Q: The target is hydroxyacylglutathione hydrolase from Hyphomonas neptunium.

Target sequence: MSVLIEIHQFPCLNDNYGYLVHEPGSGRTIAIDTPDAAVYLAEAEKMSWTISEIWNTHWHPDHAGGNLKIKEATGCKIIGPAGEADKIPGIDRRVKGGDTVELGGATATVIDVPGHTLGHIAFHFPDQEAAFVGDAVFALGCGRVFEGTMEMMWESLKRIKKLPKKTQLYCAHEYTASNAKFAVTIEPENKALKEYVAWIEKRRAEDKPTVPALLERELETNPFLRADLPEMQLAMGHAGNAAATFGEIRGRKDRF

Starting nanobody, numbered sequentially along the chain: QVQLQESGGGLVQPGGSLRLSCAASGRISSIKEASWFRQAPGKEREFVAVAFLEVDFTFYADSVQGRFTVSRDDAKNTVYLQMNSLKPEDTAVYYCAIIVTIRGLGAFEYWGQGTQVTVSA

Computed backbone of the complex, before any changes:
């Protein structure tokens, strides 16, 4: 029994994806992050949707920088992470892991996923099999650890890994082709990864998105989600220690 | 495709200043993000500063706020870190990192090789 939502994914800035999510039964529309206010307002007009709320994943300006202009134009309310609420422009409601938020008849659960920023959150629509993960995880990648620690980020990725395997991950950037170049250096013999890379190369040659990413496929291919595998731990020199294995993989990516 | 050339490190007395440069060359459509990290011996690499160039916003770690300033020269694809009021605790290898957009290929992350900054009495 699931309420339908319509997810409108569109390019923003050089490599961001913007998201407008509409629930037709109620007629309500939300923006998930706001990289470019003018683009969001134009895309909402194109769809004949009115933005009633903004839901922010984290504070970085390419995610929350359009908040105030959209609020001025629409009167929308802004929901954002309690753990970094002071950095969310125009915030009206603070949420944390375990809270729920509603888009009309559809309900999202908030998940704390700190590491990239200390208050970073994700929005999971379990009935619609969608999760909006911002910069916590990308197809074949994960966010850089800016404010948090490697252990904190690994705990956050474990929370994402526990979602139902058919969840579509809506991440914030089209980084997949560049992430794939690194991923093959970590697991060069991974057949699922080789097949995914071929698909990615074809998509990008046609200028088509690789996002959303299926969690099941990411679990089989994304090296940042595979640090709990014993063979990965051994290969990274951290047998028995998933967090240290993740830190080694992230560190190699940073040096790549 | 893209190469980073870091420069400007060296030895300086406490209270002194240094200016680090990170020059990007090669096939670049745009630099979307530039950041500085540092690593002292025996410690984990730590965040220093980031400039979100597409939205003209800069953020600093608490330990350097008010002392360090990021600036840029877009014509030269160069980002600078001005380090003032230097302390012995600032001694580290400093790394720049950039995220560039290459048209038709997407976004790529590049890291410099690092430059030593030493602050000693």
């Amino acid at each position: 029994m699931s309420v339908l939502i319509e997810i409108h994914q569109f390019p923003c800035l050089n490599d961001n994806y913007g998201y407008l999510v509409h629930e037709p039964g109620s007629g309500r529309t939300i923006a998930i992050d706001t990289p470019d206010a003018a683009v969001y307002l134009a895309e909402a007009e194109k769809m004949s949707w009115t933005i009633s709320e903004i839901w922010n994943t984290h504070w970085h300006p390419d995610h929350a920088g359009g908040n105030l202009k959209i609020k001025e134009a629409t009167g929308c309310k802004i929901i954002g992470p309690a753990g970094e609420a002071d950095k969310i422009p125009g915030i009206d409601r603070r949420v944390k892991g375990g809270d729920t938020v509603e888009l009309g008849g559809a309900t999202a659960t908030v998940i704390d996923v700190p590491g990239h920023t200390l208050g970073h959150i994700a929005f999971h629509f379990p009935d619609q099999e969608a999760a909006f993960v911002g910069d916590a995880v990308f197809a074949l990648g994960c966010g850089r650890v800016f404010e948090g620690t490697m252990e904190m980020m690994w705990e956050s990725l474990k929370r994402i890994k526990k979602l139902p395997k058919k969840t579509q991950l809506y991440c914030a950037h089209e980084y997949t082709a560049s992430n794939a170049k690194f991923a093959v250096t970590i697991e060069p013999e991974n057949k699922a990864l080789k097949e995914y890379v071929a698909w990615i190369e074809k998509r990008r040659a046609e200028d088509k998105p690789t996002v959303p990413a299926l969690l099941e496929r990411e679990l089989e291919t994304n090296p940042f989600l595979r640090a709990d595998l014993p063979e990965m731990q051994l290969a990274m020199g951290h047998a028995g220690n998933a967090a240290a294995t993740f830190g080694e993989i992230r560190g190699r990516k940073d040096r790549f | 495709q893209v190469q980073l050339q870091e420069s400007g490190g060296g030895l300086v007395q406490p209270g002194g200043s240094l200016r680090l440069s990170c020059a990007a060359s090669g096939r670049i459509s745009s630099i979307k993000e530039a950041s500085w990290f540092r690593q002292a011996p025996g410690k984990e690499r730590e965040f220093v500063a980031v400039a979100f160039l597409e939205v003209d916003f800069t953020f600093y770690a608490d330990s350097v706020q008010g002392r360090f300033t990021v600036s840029r020269d877009d014509a030269k694809n160069t980002v600078y870190l001005q380090m003032n009021s230097l302390k012995p605790e600032d001694t580290a290898v400093y790394y720049c990192a950039i995220i560039v957009t290459i048209r038709g290929l997407g976004a790529f992350e590049y890291w410099g090789q690092g430059t030593q900054v030493t602050v000693s009495a």

A: All structures and outcomes here, including any effect on binding, are computed predictions rather than measurements.

Q: What does L105N, in the nanobody's CDR3, do?

A: It ranks lower than the starting design, which remains the baseline. Neither has a reliably predicted pose, so contacts cannot explain the difference.

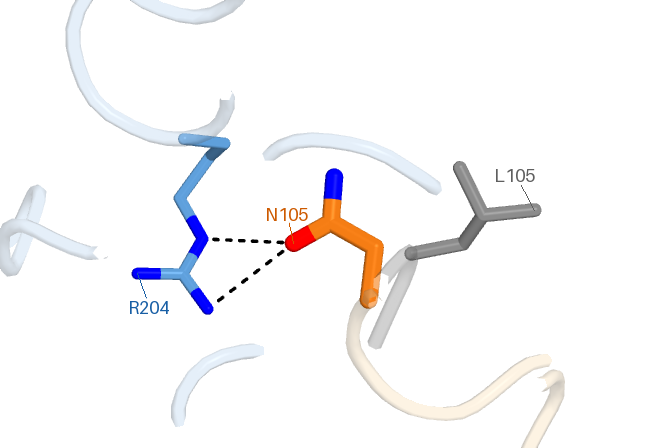
L105N near target Arg204, with the old side chain gray, the new one orange and target residues blue. In every panel, a dashed line is a polar contact in that particular model; only those that persist from model to model count as bonds in the text.

Q: What about K32L in CDR1 with F52Q in CDR2?

A: This mutant ranks far higher and becomes the baseline. A credible pose emerges, with Leu32 resting against the target's Asn14 and Asp15, and Gln52 hydrogen bonding to its Asp62. A compact hydrophobic side chain may fit that loop better than a long, charged lysine, but either substitution could be responsible.

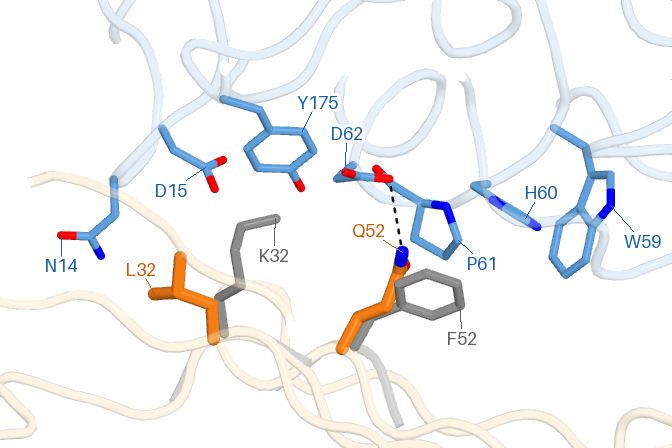
K32L and F52Q with target Asn14, Asp15, His60, Pro61 and Asp62.

Q: And L32H with Q52Y, at the same positions?

A: The pair ranks far lower and is dropped. The pose becomes uncertain, so Leu32's packing and Gln52's bond to target Asp62 have no identifiable replacements. The new rings may fit poorly, though their effects cannot be separated.

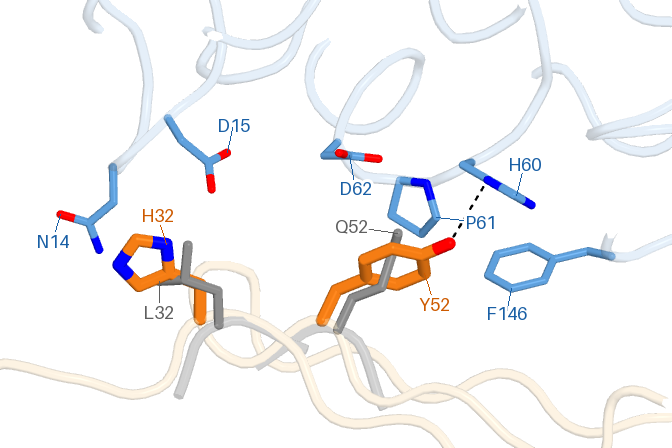
L32H and Q52Y with target Asn14, Asp15 and Asp62.

Q: How does A107G in CDR3 fare?

A: It ranks higher and is carried forward. Ala107 lies against the target's Asp15 and Tyr175, whereas Gly107 makes a backbone hydrogen bond to its Ser178. The binder also gives up Leu32's contact with Asp15 and Ile99's with Tyr175. Glycine's flexibility probably lets the loop settle in a way that outweighs the lost packing.

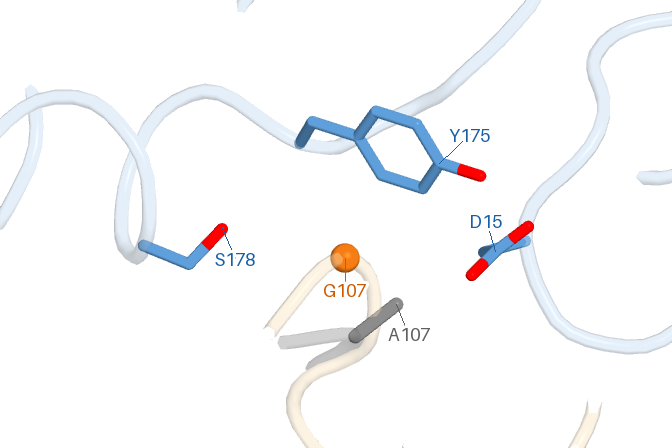
A107G with target Asp15, Tyr175 and Ser178.

Q: What happens with E33L in CDR1 and I99L in CDR3?

A: The mutant ranks far lower, with no dependable pose, and the baseline stands. Both original residues meet the target's Arg144, Glu33 through a salt bridge and Ile99 through packing. Leucine cannot pair with that positive charge, which is a plausible cause, although I99L may contribute.

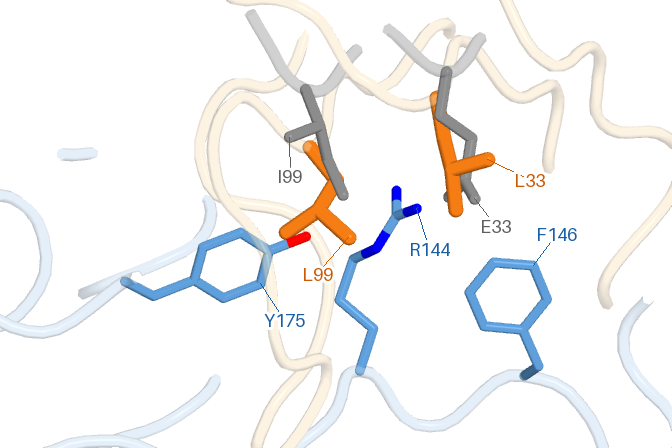
E33L and I99L laid onto the earlier pose, with target Arg144, Phe146 and Tyr175.

Q: Suppose Q52F restores the CDR2 phenylalanine while L105F adds one to CDR3?

A: Together they rank higher, giving a new baseline. Phe52 trades glutamine's hydrogen bonds to target Asp62 for packing against His60 and Pro61. Where Leu105 only grazes target Ala177, Phe105 nestles among Pro11, Asn14, Asp15, Asn16, Tyr17 and Glu174, and its backbone hydrogen bonds to Arg204. The broad ring seems to fill a site that leucine misses. Elsewhere, binder Arg45 gains a hold on target Asp254, while Gly107 loses its bond to Ser178.

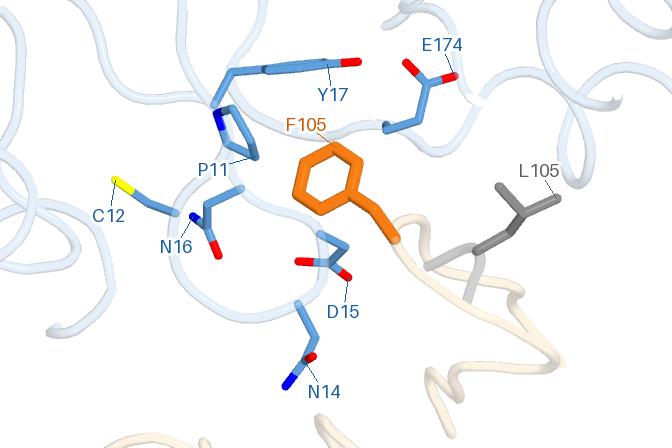
L105F, with the old binder laid onto the new pose, among target Pro11, Asn14, Asp15, Asn16, Tyr17 and Glu174.

Q: What comes of F57L in CDR2 with I99H in CDR3?

A: This pair ranks lower and is not kept. Phe57 covers the target's Trp59 and Pro61, but Leu57 reaches only the proline. His99 still touches target Tyr175 and replaces isoleucine's packing on Arg144 with a hydrogen bond. Losing the aromatic contact, putting a polar ring at 99, or both could account for the decline.

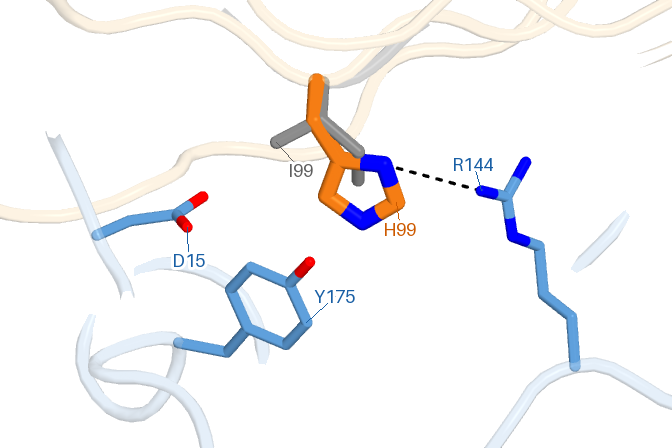
I99H with target Asp15, Arg144 and Tyr175.

Q: What if the CDR3 glycines change, through G106S and G107A?

A: The result ranks lower, so both glycines stay. Gly106 bonds backbone to backbone with the target's Asn14, while Ser106 bonds to Arg204 instead. Ala107 keeps the backbone bond that Gly107 now makes with target Glu174 and adds packing on Asp15 and Tyr175. Alanine also trails glycine in the earlier comparison, suggesting that loop freedom matters more than this packing.

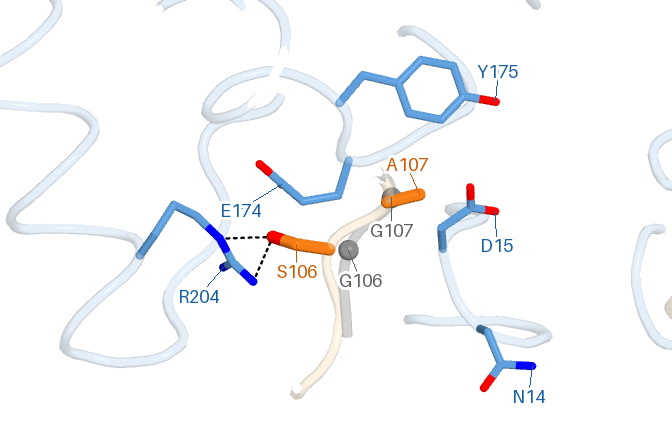
G106S and G107A with target Asn14, Asp15, Glu174, Tyr175 and Arg204.

Q: How about L32G in CDR1 with F59N in CDR2?

A: They rank lower than the baseline, which is retained. Gly32 hardly reaches target Asn14 and leaves Asp15 altogether. Binder Asn59 still meets the target's Trp59 but lacks phenylalanine's contact with Glu147. Phe105 also slips away from target Pro11 and Asn14. Both substitutions remove hydrophobic surface, and new contacts elsewhere, including a hydrogen bond from binder Thr101 to Asp15, apparently fail to compensate.

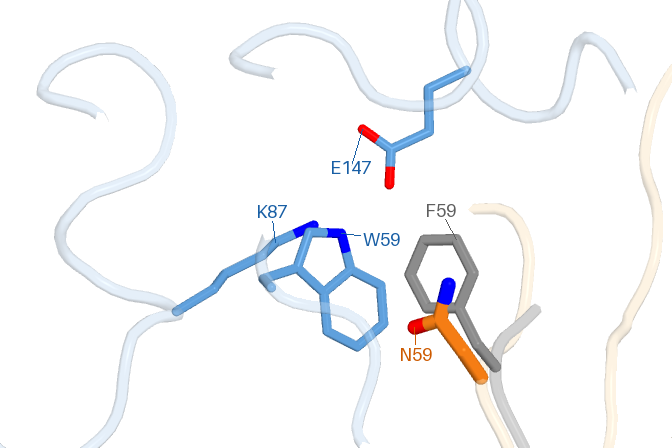
F59N with target Trp59, Lys87 and Glu147.

Q: What does F105L do alone?

A: It ranks far lower, and Phe105 stays. Leucine merely brushes the target's Glu174, Ala177 and Lys181, giving up the ring's packing from Pro11 to Tyr17 and the backbone bond to Arg204. Neighboring Gly106 loses its bond to target Asn14, and a new salt bridge from binder Glu109 to Arg144 does not rescue the design. Since Phe52 is still present, this points to Phe105 as the main source of their earlier joint gain.

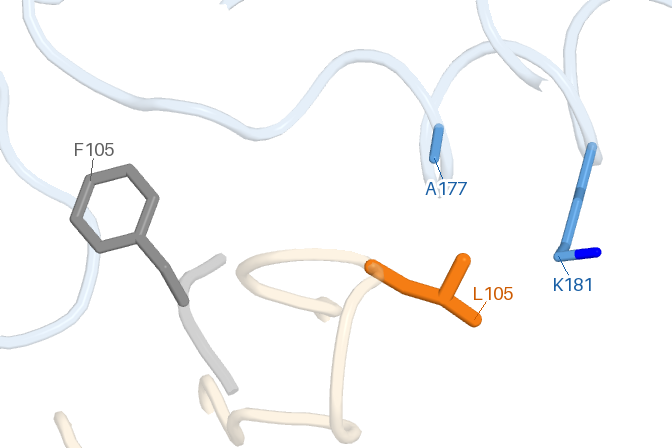
F105L, with the old binder laid onto the new pose, near target Ala177 and Lys181.

Q: And E33I alone, in CDR1?

A: Again the mutant ranks far lower and is set aside. Isoleucine cannot form Glu33's salt bridge with the target's Arg144, and no convincing pose remains. Both hydrophobic replacements tried here accompany a loss of the pose, which suggests that the charge pair anchors the interface.

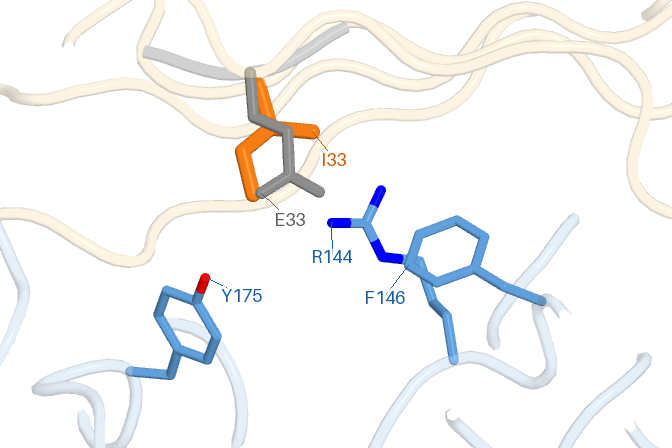
E33I laid onto the earlier pose, with target Arg144, Phe146 and Tyr175.

Q: Where do T101L and G106R, both in CDR3, lead?

A: They rank far lower, leaving the baseline unchanged. Thr101 packs against the target's Asn14 and Gly106 bonds to its backbone, but the mutant cannot be placed with confidence. Larger side chains may crowd this spot, and arginine could be repelled by nearby target Arg204. Neither explanation is tested separately.

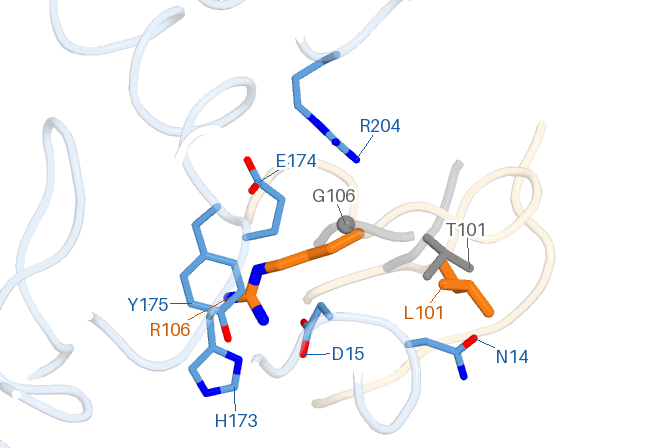
T101L and G106R laid onto the earlier pose, with target Asn14, Asp15, Glu174 and Arg204.

Q: What about combining F105L with G107A?

A: That combination ranks far lower and is discarded. Leu105 makes only glancing contact with target Arg204, in place of phenylalanine's extensive packing. Ala107 touches target Asp15 and Tyr175, but the backbone bonds from binder positions 106 and 107 to Asn14 and Glu174 both disappear. F105L causes a large drop by itself, so alanine's share is unclear.

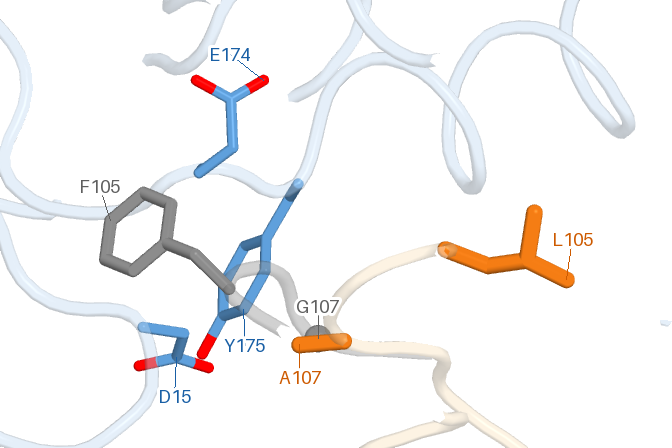
F105L and G107A, with the old binder laid onto the new pose, beside target Asp15, Glu174 and Tyr175.

Q: How do L32I in CDR1 and G106F in CDR3 compare with the baseline?

A: They rank far lower and are not adopted. Ile32 contacts the target's Asn14 and Asp15 just as leucine does, and Phe106 keeps the backbone bond to Asn14 while adding packing on Glu174 and Arg204. Binder Arg45 loses its bond to target Asp254, and Phe108 leaves Ala177. These changes do not readily explain so large a fall, though replacing glycine may strain the loop.

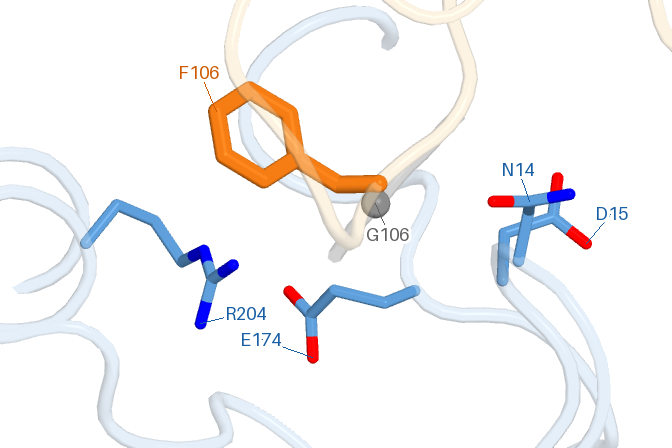
G106F with target Asn14, Asp15, Glu174 and Arg204.

Q: Which design is best overall?

A: The baseline carrying K32L, L105F and A107G, with position 52 back at its original phenylalanine. It ranks far higher than the start and has a confidently predicted interface.

Its sequence: QVQLQESGGGLVQPGGSLRLSCAASGRISSILEASWFRQAPGKEREFVAVAFLEVDFTFYADSVQGRFTVSRDDAKNTVYLQMNSLKPEDTAVYYCAIIVTIRGFGGFEYWGQGTQVTVSA

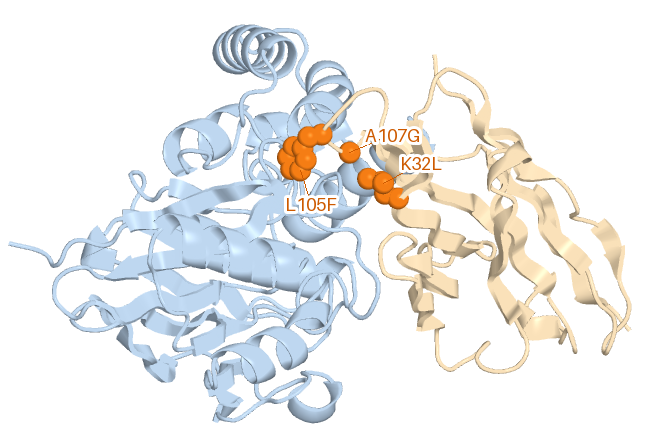
The whole final complex, with the target pale blue, the binder pale orange and side chains that differ from the start as orange spheres.

Q: What does this target want from a binder?

A: The predictions favor an aromatic ring at binder position 105, lying against the target's Pro11 to Tyr17 stretch and Glu174, and an acidic residue at 33 to pair with target Arg144. They favor glycine at 107, and probably at 106, where the binder's backbone bonds to Glu174 and Asn14.

With less certainty, because these positions only change in pairs, they favor leucine at 32 and threonine at 101 against target Asn14, isoleucine at 99 against Arg144 and Tyr175, and phenylalanines at 52, 57 and 59 over the target's Trp59 to Pro61 loop. Binder Phe37, Phe47 and Val50 pack around target Phe146, and Glu109 forms salt bridges with Arg250 and Lys253, though none of these is varied.

The predictions argue against replacing Glu33 with a hydrophobic residue, shrinking Phe105 to leucine, or adding side chains at the CDR3 glycines, even when those side chains bring extra contacts.